# Side-chain changes in a minibinder against a helix-turn-helix regulator

The site posed a mixed chemical problem: arginines, neutral polar groups and aliphatic side chains lay close together across helices, strands and loops, and one small helical binder had to accommodate them all. The target was a helix-turn-helix transcriptional regulator from Alphaproteobacteria.

Target sequence: METETAVKRLSAIAQDARLEVFRTLVKAGPEGMAAGDIARHLSTAANTLSAQLLVLSNAGLVRARRDGRSIIYAINYAAMRDLLVFLTEDCCGGRAEMCAPLAAIAARCCAPDTTTTTTTKGVPDEAPARSRRRR

Starting binder, 66 residues: SDVDAAYDLFLVLLELTKRNASKEEIRAVARKIKRILDRYVDEYADDEDFMDFYDSYSAAIEEQAQ

Computed backbone of the complex, before any changes:
């Protein structure tokens, strides 16, 4: 990752409201959320939220997709990983205990689906029977 | 053109901005989106998803169209 890209991404989340939007999308997971739903969740005016999402999108930290007449935003997980790697790749003079919490988080996030499906690394499979809700 | 084109053009606008496309190219796409939204806002005033999009983005699109 180029330093300029890293600075752009850090700058995009270096503001309280934008960081809150970013964290909301992290919690929403790969499916993401529509901008209107994020605005209602955070009690933020629609045009204010859209400006924040545009900053995050321009930095490459979130992706937008069309779903009918909605725009759905989700975290760009590859971009988030690249930024964390850039910040930590020469971490602490090799002192593993300084980086252990990051390694533990990465193992949980990057593990193939935590449901007991066949271990096919990097490819999540269907969730178990929590599907009484329809979408 | 049909109202759904505004959504596809909006995704194009996001990509152009991310790639640091020229100001002229960004403005041209923003102007296309603005024309579509202005043409259809009255017809789609009862469509909740369209109005969420319009309320979220119309001011930013108009600014980039200048």
């Amino acid at each position: 990752m180029e330093t300029e890209t890293a600075v752009k991404r850090l700058s995009a989340i270096a503001q309280d409201a934008r960081l809150e939007v970013f964290r909301t999308l992290v919690k929403a997971g790969p499916e993401g959320m529509a901008a209107g739903d994020i605005a209602r969740h955070l009690s933020t005016a629609a045009n204010t939220l859209s400006a924040q999402l545009l900053v995050l999108s321009n930095a490459g930290l979130v992706r937008a997709r069309r779903d009918g007449r909605s725009i759905i935003y989700a975290i760009n997980y590859a971009a988030m990983r690249d930024l964390l790697v850039f910040l930590t790749e020469d971490c602490c003079g090799g002192r593993a205990e300084m980086c252990a919490p990051l390694a533990a988080i990465a193992a949980r996030c990057c593990a193939p689906d935590t449901t007991t499906t066949t271990t096919t690394k990097g490819v999540p499979d269907e969730a178990p029977a929590r599907s009484r809700r329809r979408r | 053109s049909d109202v759904d084109a505004a959504y596809d053009l909006f995704l194009v606008l996001l990509e152009l901005t991310k790639r640091n496309a020229s100001k002229e190219e960004i403005r041209a796409v923003a102007r296309k989106i603005k024309r579509i939204l202005d043409r259809y806002v009255d017809e789609y005033a009862d469509d909740e998803d369209f109005m969420d999009f319009y309320d979220s983005y119309s001011a930013a699109i108009e600014e980039q169209a200048q």

All structures and binding outcomes here were computed predictions, not measurements. Each step altered the parent, meaning the best design so far, and its changes were carried forward only if predicted binding improved.

## Step 1: Asp8Lys

Asp8, in the binder's first helix, formed a salt bridge with target Arg66. With lysine there, predicted binding was greatly reduced. No reliable complex emerged, probably because an attraction had become a repulsion between positive charges.

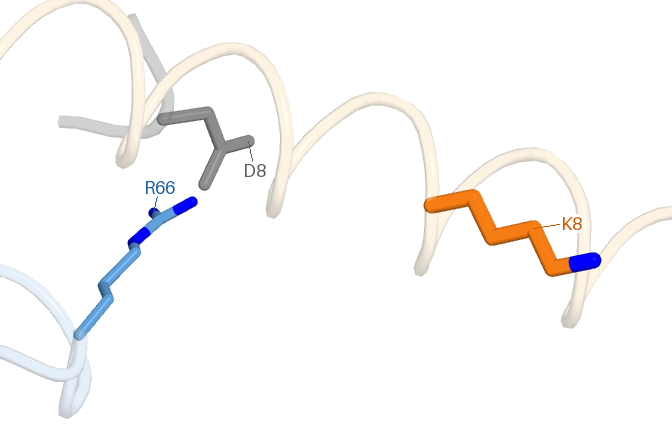
Asp8Lys overlaid on the parent's pose near target Arg66, with the old side chain gray, the new one orange and target residues blue. Throughout, dashed lines are the polar contacts of just the one model drawn; only those that persist from model to model count as bonds in the text.

## Step 2: Tyr7Trp

Binder Tyr7, in helix 1, lay against target Arg66, Arg69, Ser70 and Ile71 and hydrogen-bonded to the Arg69 backbone. The tryptophan variant was predicted to bind far worse. Its placement was uncertain, suggesting that a larger ring without the hydroxyl could not reproduce tyrosine's fit.

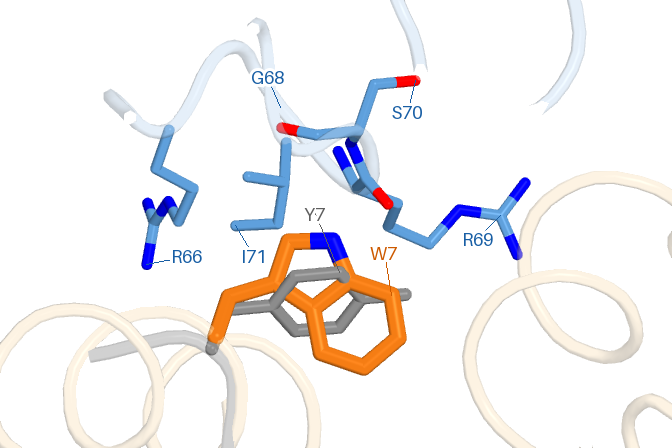
Tyr7Trp beside target Arg66, Arg69, Ser70 and Ile71.

## Step 3: Asp49Met/Tyr57Arg

In binder helix 3, Asp49 rested against target Arg69, while Tyr57 touched target Ser50 and hydrogen-bonded to target Tyr73. Together the changes sharply reduced predicted binding, leaving no dependable binding mode. Removing an acid and adding a base may have suited this arginine-rich site poorly, but their effects were not separated.

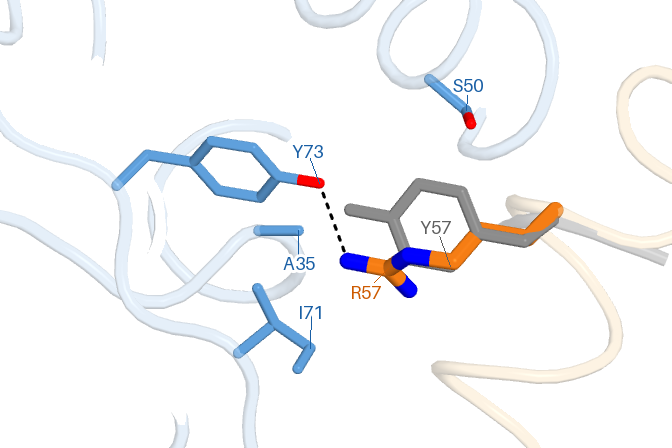
Tyr57Arg with target Ala35, Ser50, Ile71 and Tyr73.

## Step 4: Ser56Thr/Ala59Glu

Binder Ser56, in helix 3, shared a backbone hydrogen bond with target Ser50, and nearby Ala59 had no consistent partner. Predicted binding improved, and this variant became the parent. Thr56 kept the bond and packed against target Ala46 and Ser50, while Glu59 hydrogen-bonded to target Asn47. Either addition could have helped.

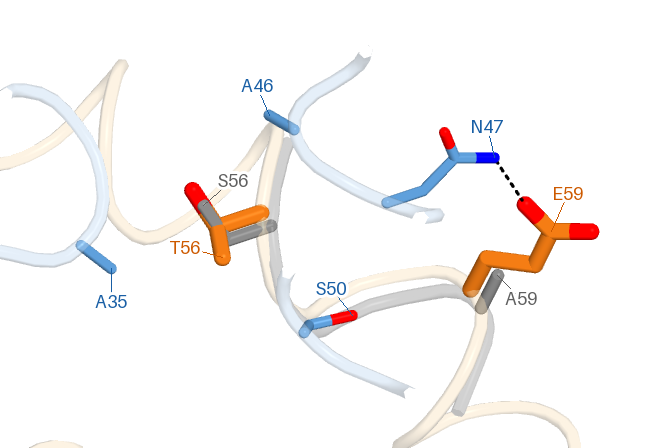
Ser56Thr/Ala59Glu with target Ala35, Ala46, Asn47 and Ser50.

## Step 5: Thr56Ser

Binder Thr56, which touched target Ala46 and Ser50, reverted to serine while Glu59 stayed. The result was predicted to bind worse. The bond to Ser50 survived, but the packing vanished, as did a backbone hydrogen bond between binder Asp4 and target Arg66. This isolated a benefit of threonine, plausibly from its extra methyl group.

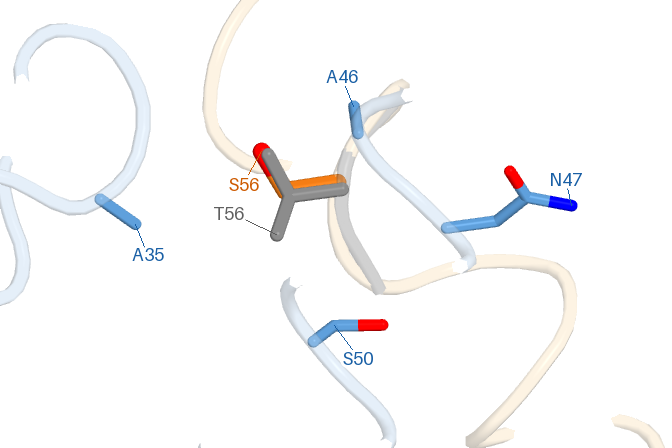
Thr56Ser with target Ala35, Ala46, Asn47 and Ser50.

## Step 6: Lys18Arg

Lys18, in binder helix 1, only grazed target Lys8, Ser57, Asn58 and Gly60. Arginine left predicted binding essentially unchanged and was not kept. It settled against target Asn58 and Arg63, where repulsion from the latter may have offset the added contact.

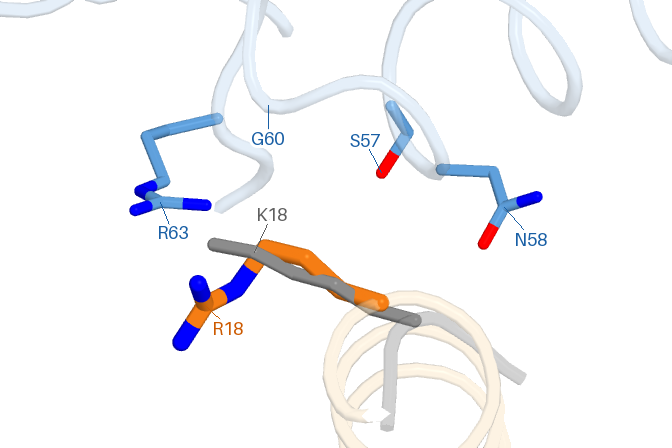
Lys18Arg near target Ser57, Asn58, Gly60 and Arg63.

## Step 7: Asp4Glu

Early in helix 1, binder Asp4 formed salt bridges with target Arg66 and Arg69, also engaging Arg66 through packing and a backbone hydrogen bond. The glutamate variant was predicted to bind about as well, so the parent stood. Glu4 retained only the Arg66 salt bridge, and binder Thr17 lost a hydrogen bond to target Asn58. Charge may have mattered more here than exact geometry.

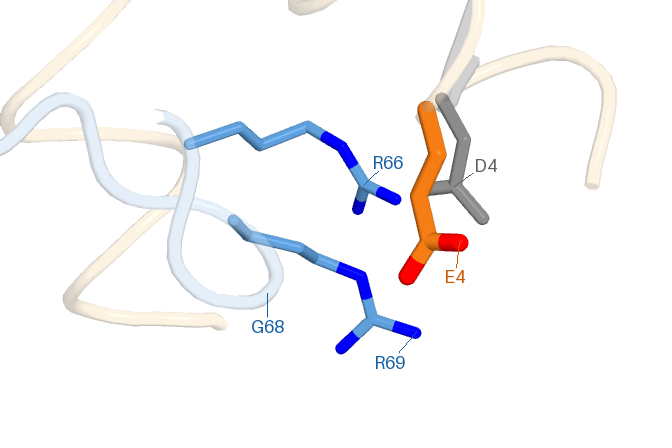
Asp4Glu with target Arg66, Gly68 and Arg69.

## Step 8: Gln64Phe

Gln64, near the end of binder helix 3, made no persistent contact with the target. Phenylalanine improved predicted binding and was carried forward. Its ring lay against target Leu54, probably burying hydrophobic surface that the polar glutamine had left unused.

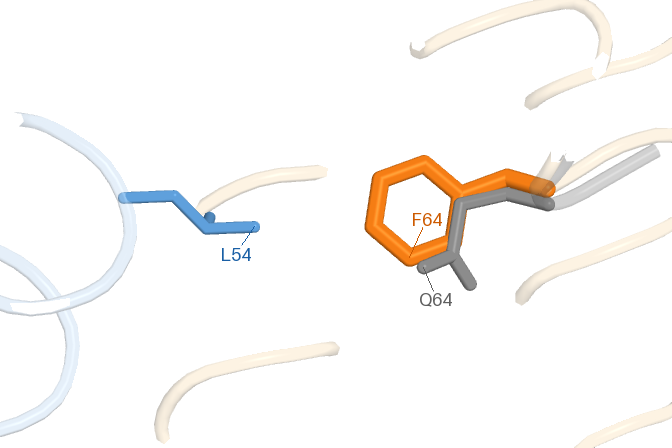
Gln64Phe beside target Leu54.

## Step 9: Asp4Trp/Tyr44Trp

Binder Asp4 paired with target Arg66 and Arg69, and Tyr44, in binder helix 2, leaned on that same Arg69. With both replaced, predicted binding was reduced. Trp4 kept the backbone bond to Arg66 and touched Arg69, but the salt bridges were gone. Trp44 hardly reached Arg69, and binder Phe10 parted from target Ile71. Lost charge, added bulk or both could have been responsible.

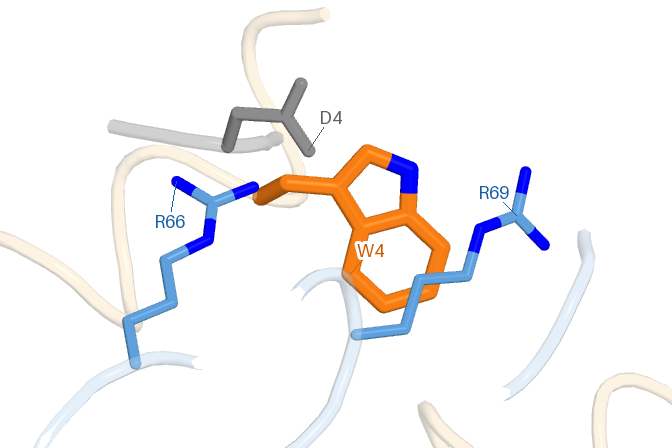
Asp4Trp with target Arg66 and Arg69.

## Step 10: Asp8Trp

Binder Asp8, a salt-bridge partner of target Arg66, became tryptophan. This design was predicted to bind worse. Trp8 found no stable partner, binder Leu11 slipped off target Arg65 and Arg66, and binder Asp4 lost its bridge to target Arg69. New packing of binder Glu59 against target Asn47 apparently could not compensate for the missing acid and its disturbed neighbors.

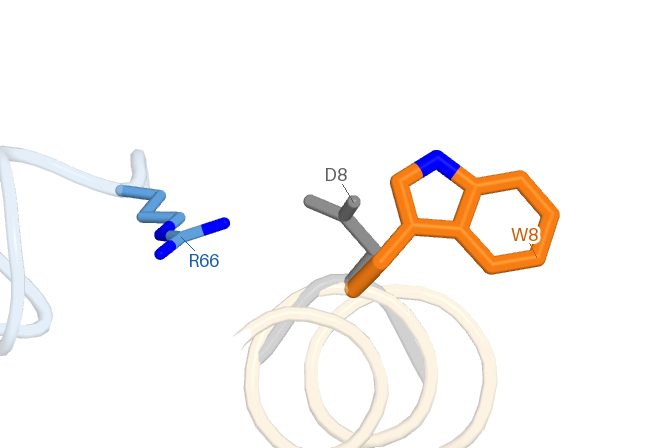
Asp8Trp beside target Arg66.

## Step 11: Tyr7Glu

Glutamate replaced binder Tyr7, whose ring had contacted target Arg66, Arg69, Ser70 and Ile71. Predicted binding fell steeply, and the binder had no well-defined position. Negative charge near the arginines seemed no substitute for tyrosine's packing and hydrogen bond.

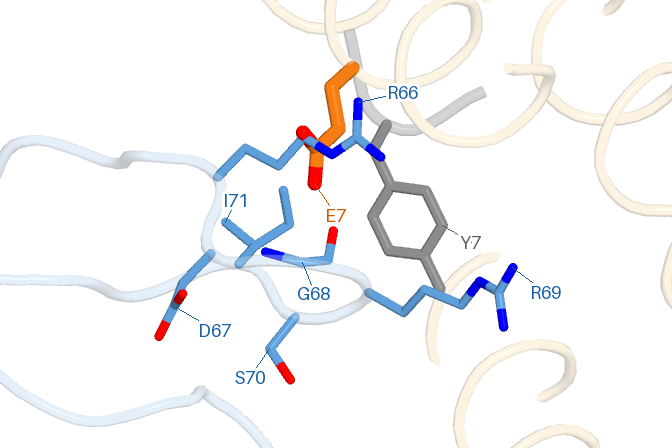
Tyr7Glu overlaid on the parent's pose, with target residues Arg66 through Ile71.

## Step 12: Asp47Glu

From the loop before helix 3, binder Asp47 made a salt bridge to target Arg69. Lengthening it left predicted binding about the same, and aspartate stayed. Glu47 made the same bridge, suggesting that either acid could reach.

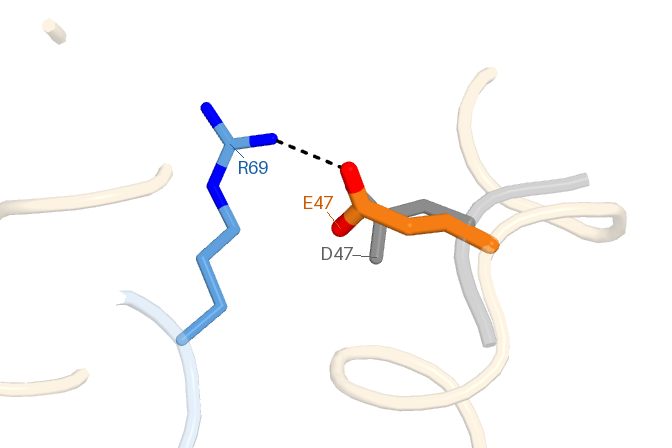
Asp47Glu beside target Arg69.

## Step 13: Asp8Trp/Phe53Ser

Binder Asp8 paired with target Arg66, while Phe53, in binder helix 3, covered target Ile71. The double change was predicted to bind far worse and gave no trustworthy complex. Asp8Trp alone had cost less, so losing the hydrophobic ring probably added to the damage.

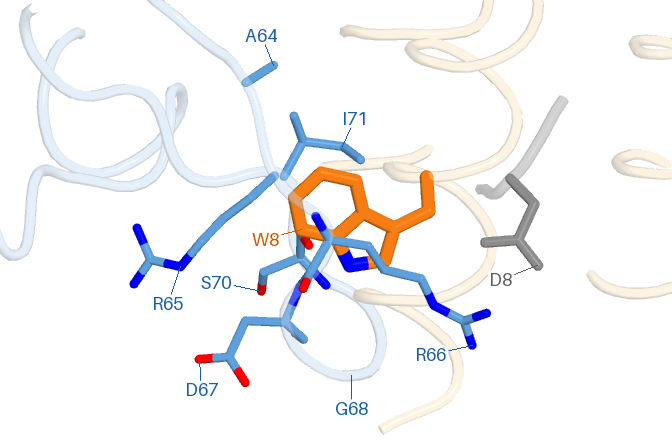
Asp8Trp overlaid on the parent's pose, with target residues Ala64 through Ile71.

## Step 14: Tyr57His

Binder Tyr57 touched target Ser50 and hydrogen-bonded to target Tyr73. With histidine, predicted binding improved, giving a new parent. His57 kept the Tyr73 bond but no longer packed against Ser50. Binder Thr56 lost its own Ser50 bond and met target Ala35, while binder Glu59 gained packing against target Asn47. The smaller ring may have let helix 3 settle more favorably.

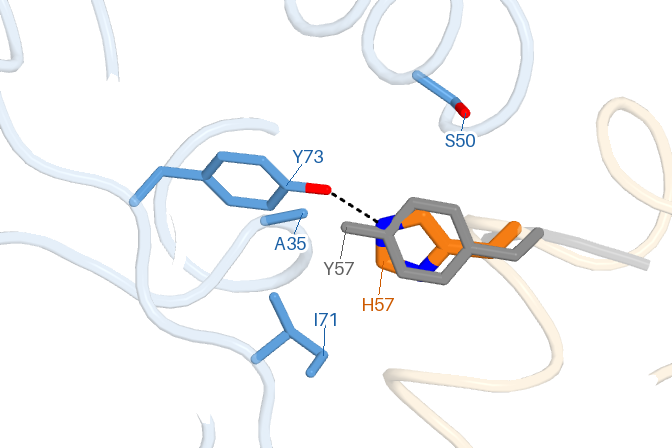
Tyr57His with target Ala35, Ser50, Ile71 and Tyr73.

## Step 15: Phe10His/Ala28Arg

Phe10, in binder helix 1, sat against target Ile71, whereas Ala28, in binder helix 2, had no regular target contact. The pair reduced predicted binding. His10 only brushed target Ile71 and Tyr73, and Arg28 found no partner, although binder Thr17, Asp52 and Thr56 gained packing against target Leu54, Gly36 and Ser50, respectively. Poorer cover of Ile71 was a likely cause, but an effect of Arg28 could not be excluded.

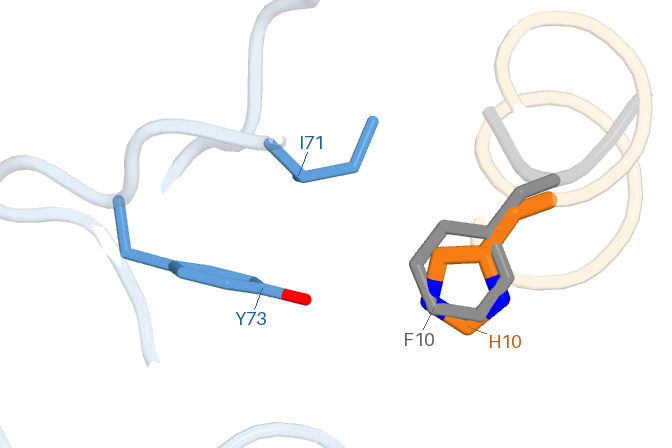
Phe10His near target Ile71 and Tyr73.

## Step 16: Phe10Val/Asp52Glu

Binder Phe10 contacted target Ile71, and Asp52, in binder helix 3, bridged to target Arg40 while lying near the like-charged target Asp37. Predicted binding was greatly reduced. Val10 made no lasting contact, and Glu52 traded the salt bridge for packing against target Gly36. Either loss may have outweighed the backbone bond that binder Thr56 regained with target Ser50.

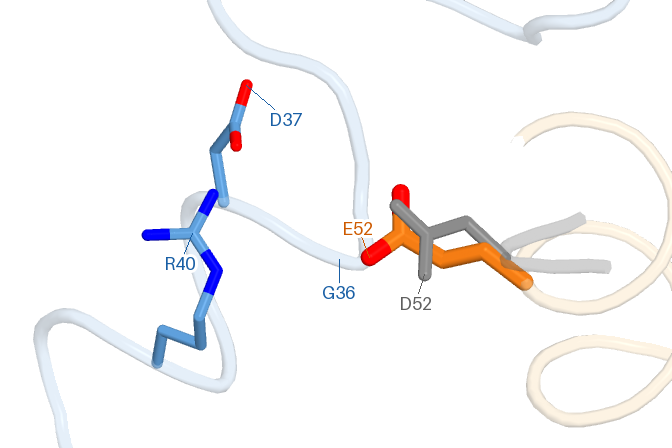
Asp52Glu with target Gly36, Asp37 and Arg40.

## Step 17: Asp47Pro/Phe64Thr

Binder Asp47 paired with target Arg69, and binder Phe64 covered target Leu54. The variant was predicted to bind much worse and could not be placed reliably. Proline removed a charge and may have constrained the loop, while threonine offered less hydrophobic surface; the share of each remained unknown.

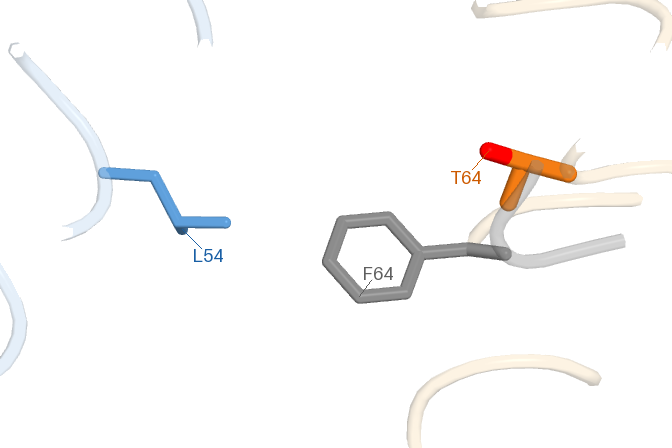
Phe64Thr overlaid on the parent's pose beside target Leu54.

## Step 18: Lys18Phe/His57Thr

In this parent, binder Lys18 met target Asn58 through packing and a backbone hydrogen bond, and binder His57 bonded to target Tyr73. A large reduction in predicted binding followed. Phe18 touched target Gly60 instead, Thr57 had no steady partner, and binder Thr17 and Glu59 lost their hydrogen bonds to target Asn58 and Asn47. The loss of polar contacts on both helices probably mattered, though neither change was tested alone.

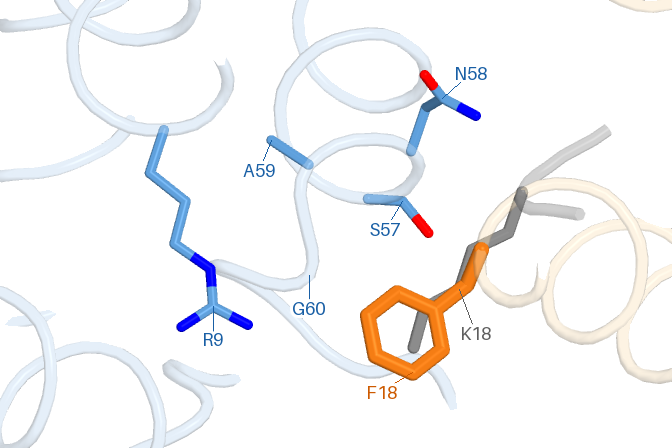
Lys18Phe near target Arg9, Ser57, Asn58, Ala59 and Gly60.

## The resulting design: Ser56Thr/Tyr57His/Ala59Glu/Gln64Phe

The parent from step 14 was the best design overall. With four changes, all in helix 3, it was predicted to bind far better than the start, through a confidently modelled interface.

Final sequence: SDVDAAYDLFLVLLELTKRNASKEEIRAVARKIKRILDRYVDEYADDEDFMDFYDTHSEAIEEFAQ

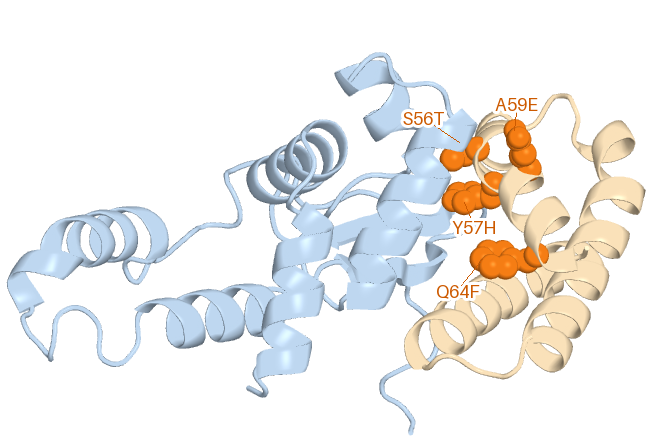
The final complex, with the target pale blue, the binder pale orange and side chains that differ from the start as orange spheres.

## What the predictions favored

Around target Arg66 and Arg69, the predictions favored acids at binder positions 4, 8 and 47, with glutamate tolerated at 4 and 47. Binder Tyr7 supplied packing and a hydrogen bond in the same region, and neither tryptophan nor glutamate could replace it.

The preferred design covered target Ile71 with the hydrophobic side chains of binder Phe10, Leu11 and Phe53, and target Leu54 with binder Phe64. Along helix 3, threonine was favored over serine at 56, and histidine over tyrosine at 57 as the partner of target Tyr73. Binder Asp52 and Glu59 met target Arg40 and Asn47, and binder Thr17 and Lys18 met target Asn58, though their individual worth was not established.

The clearest things to avoid were positive charge or tryptophan at binder position 8 and the loss of Tyr7. Paired changes also argued, less directly, against small or polar replacements for the phenylalanines and against giving up the hydrogen bond at position 57.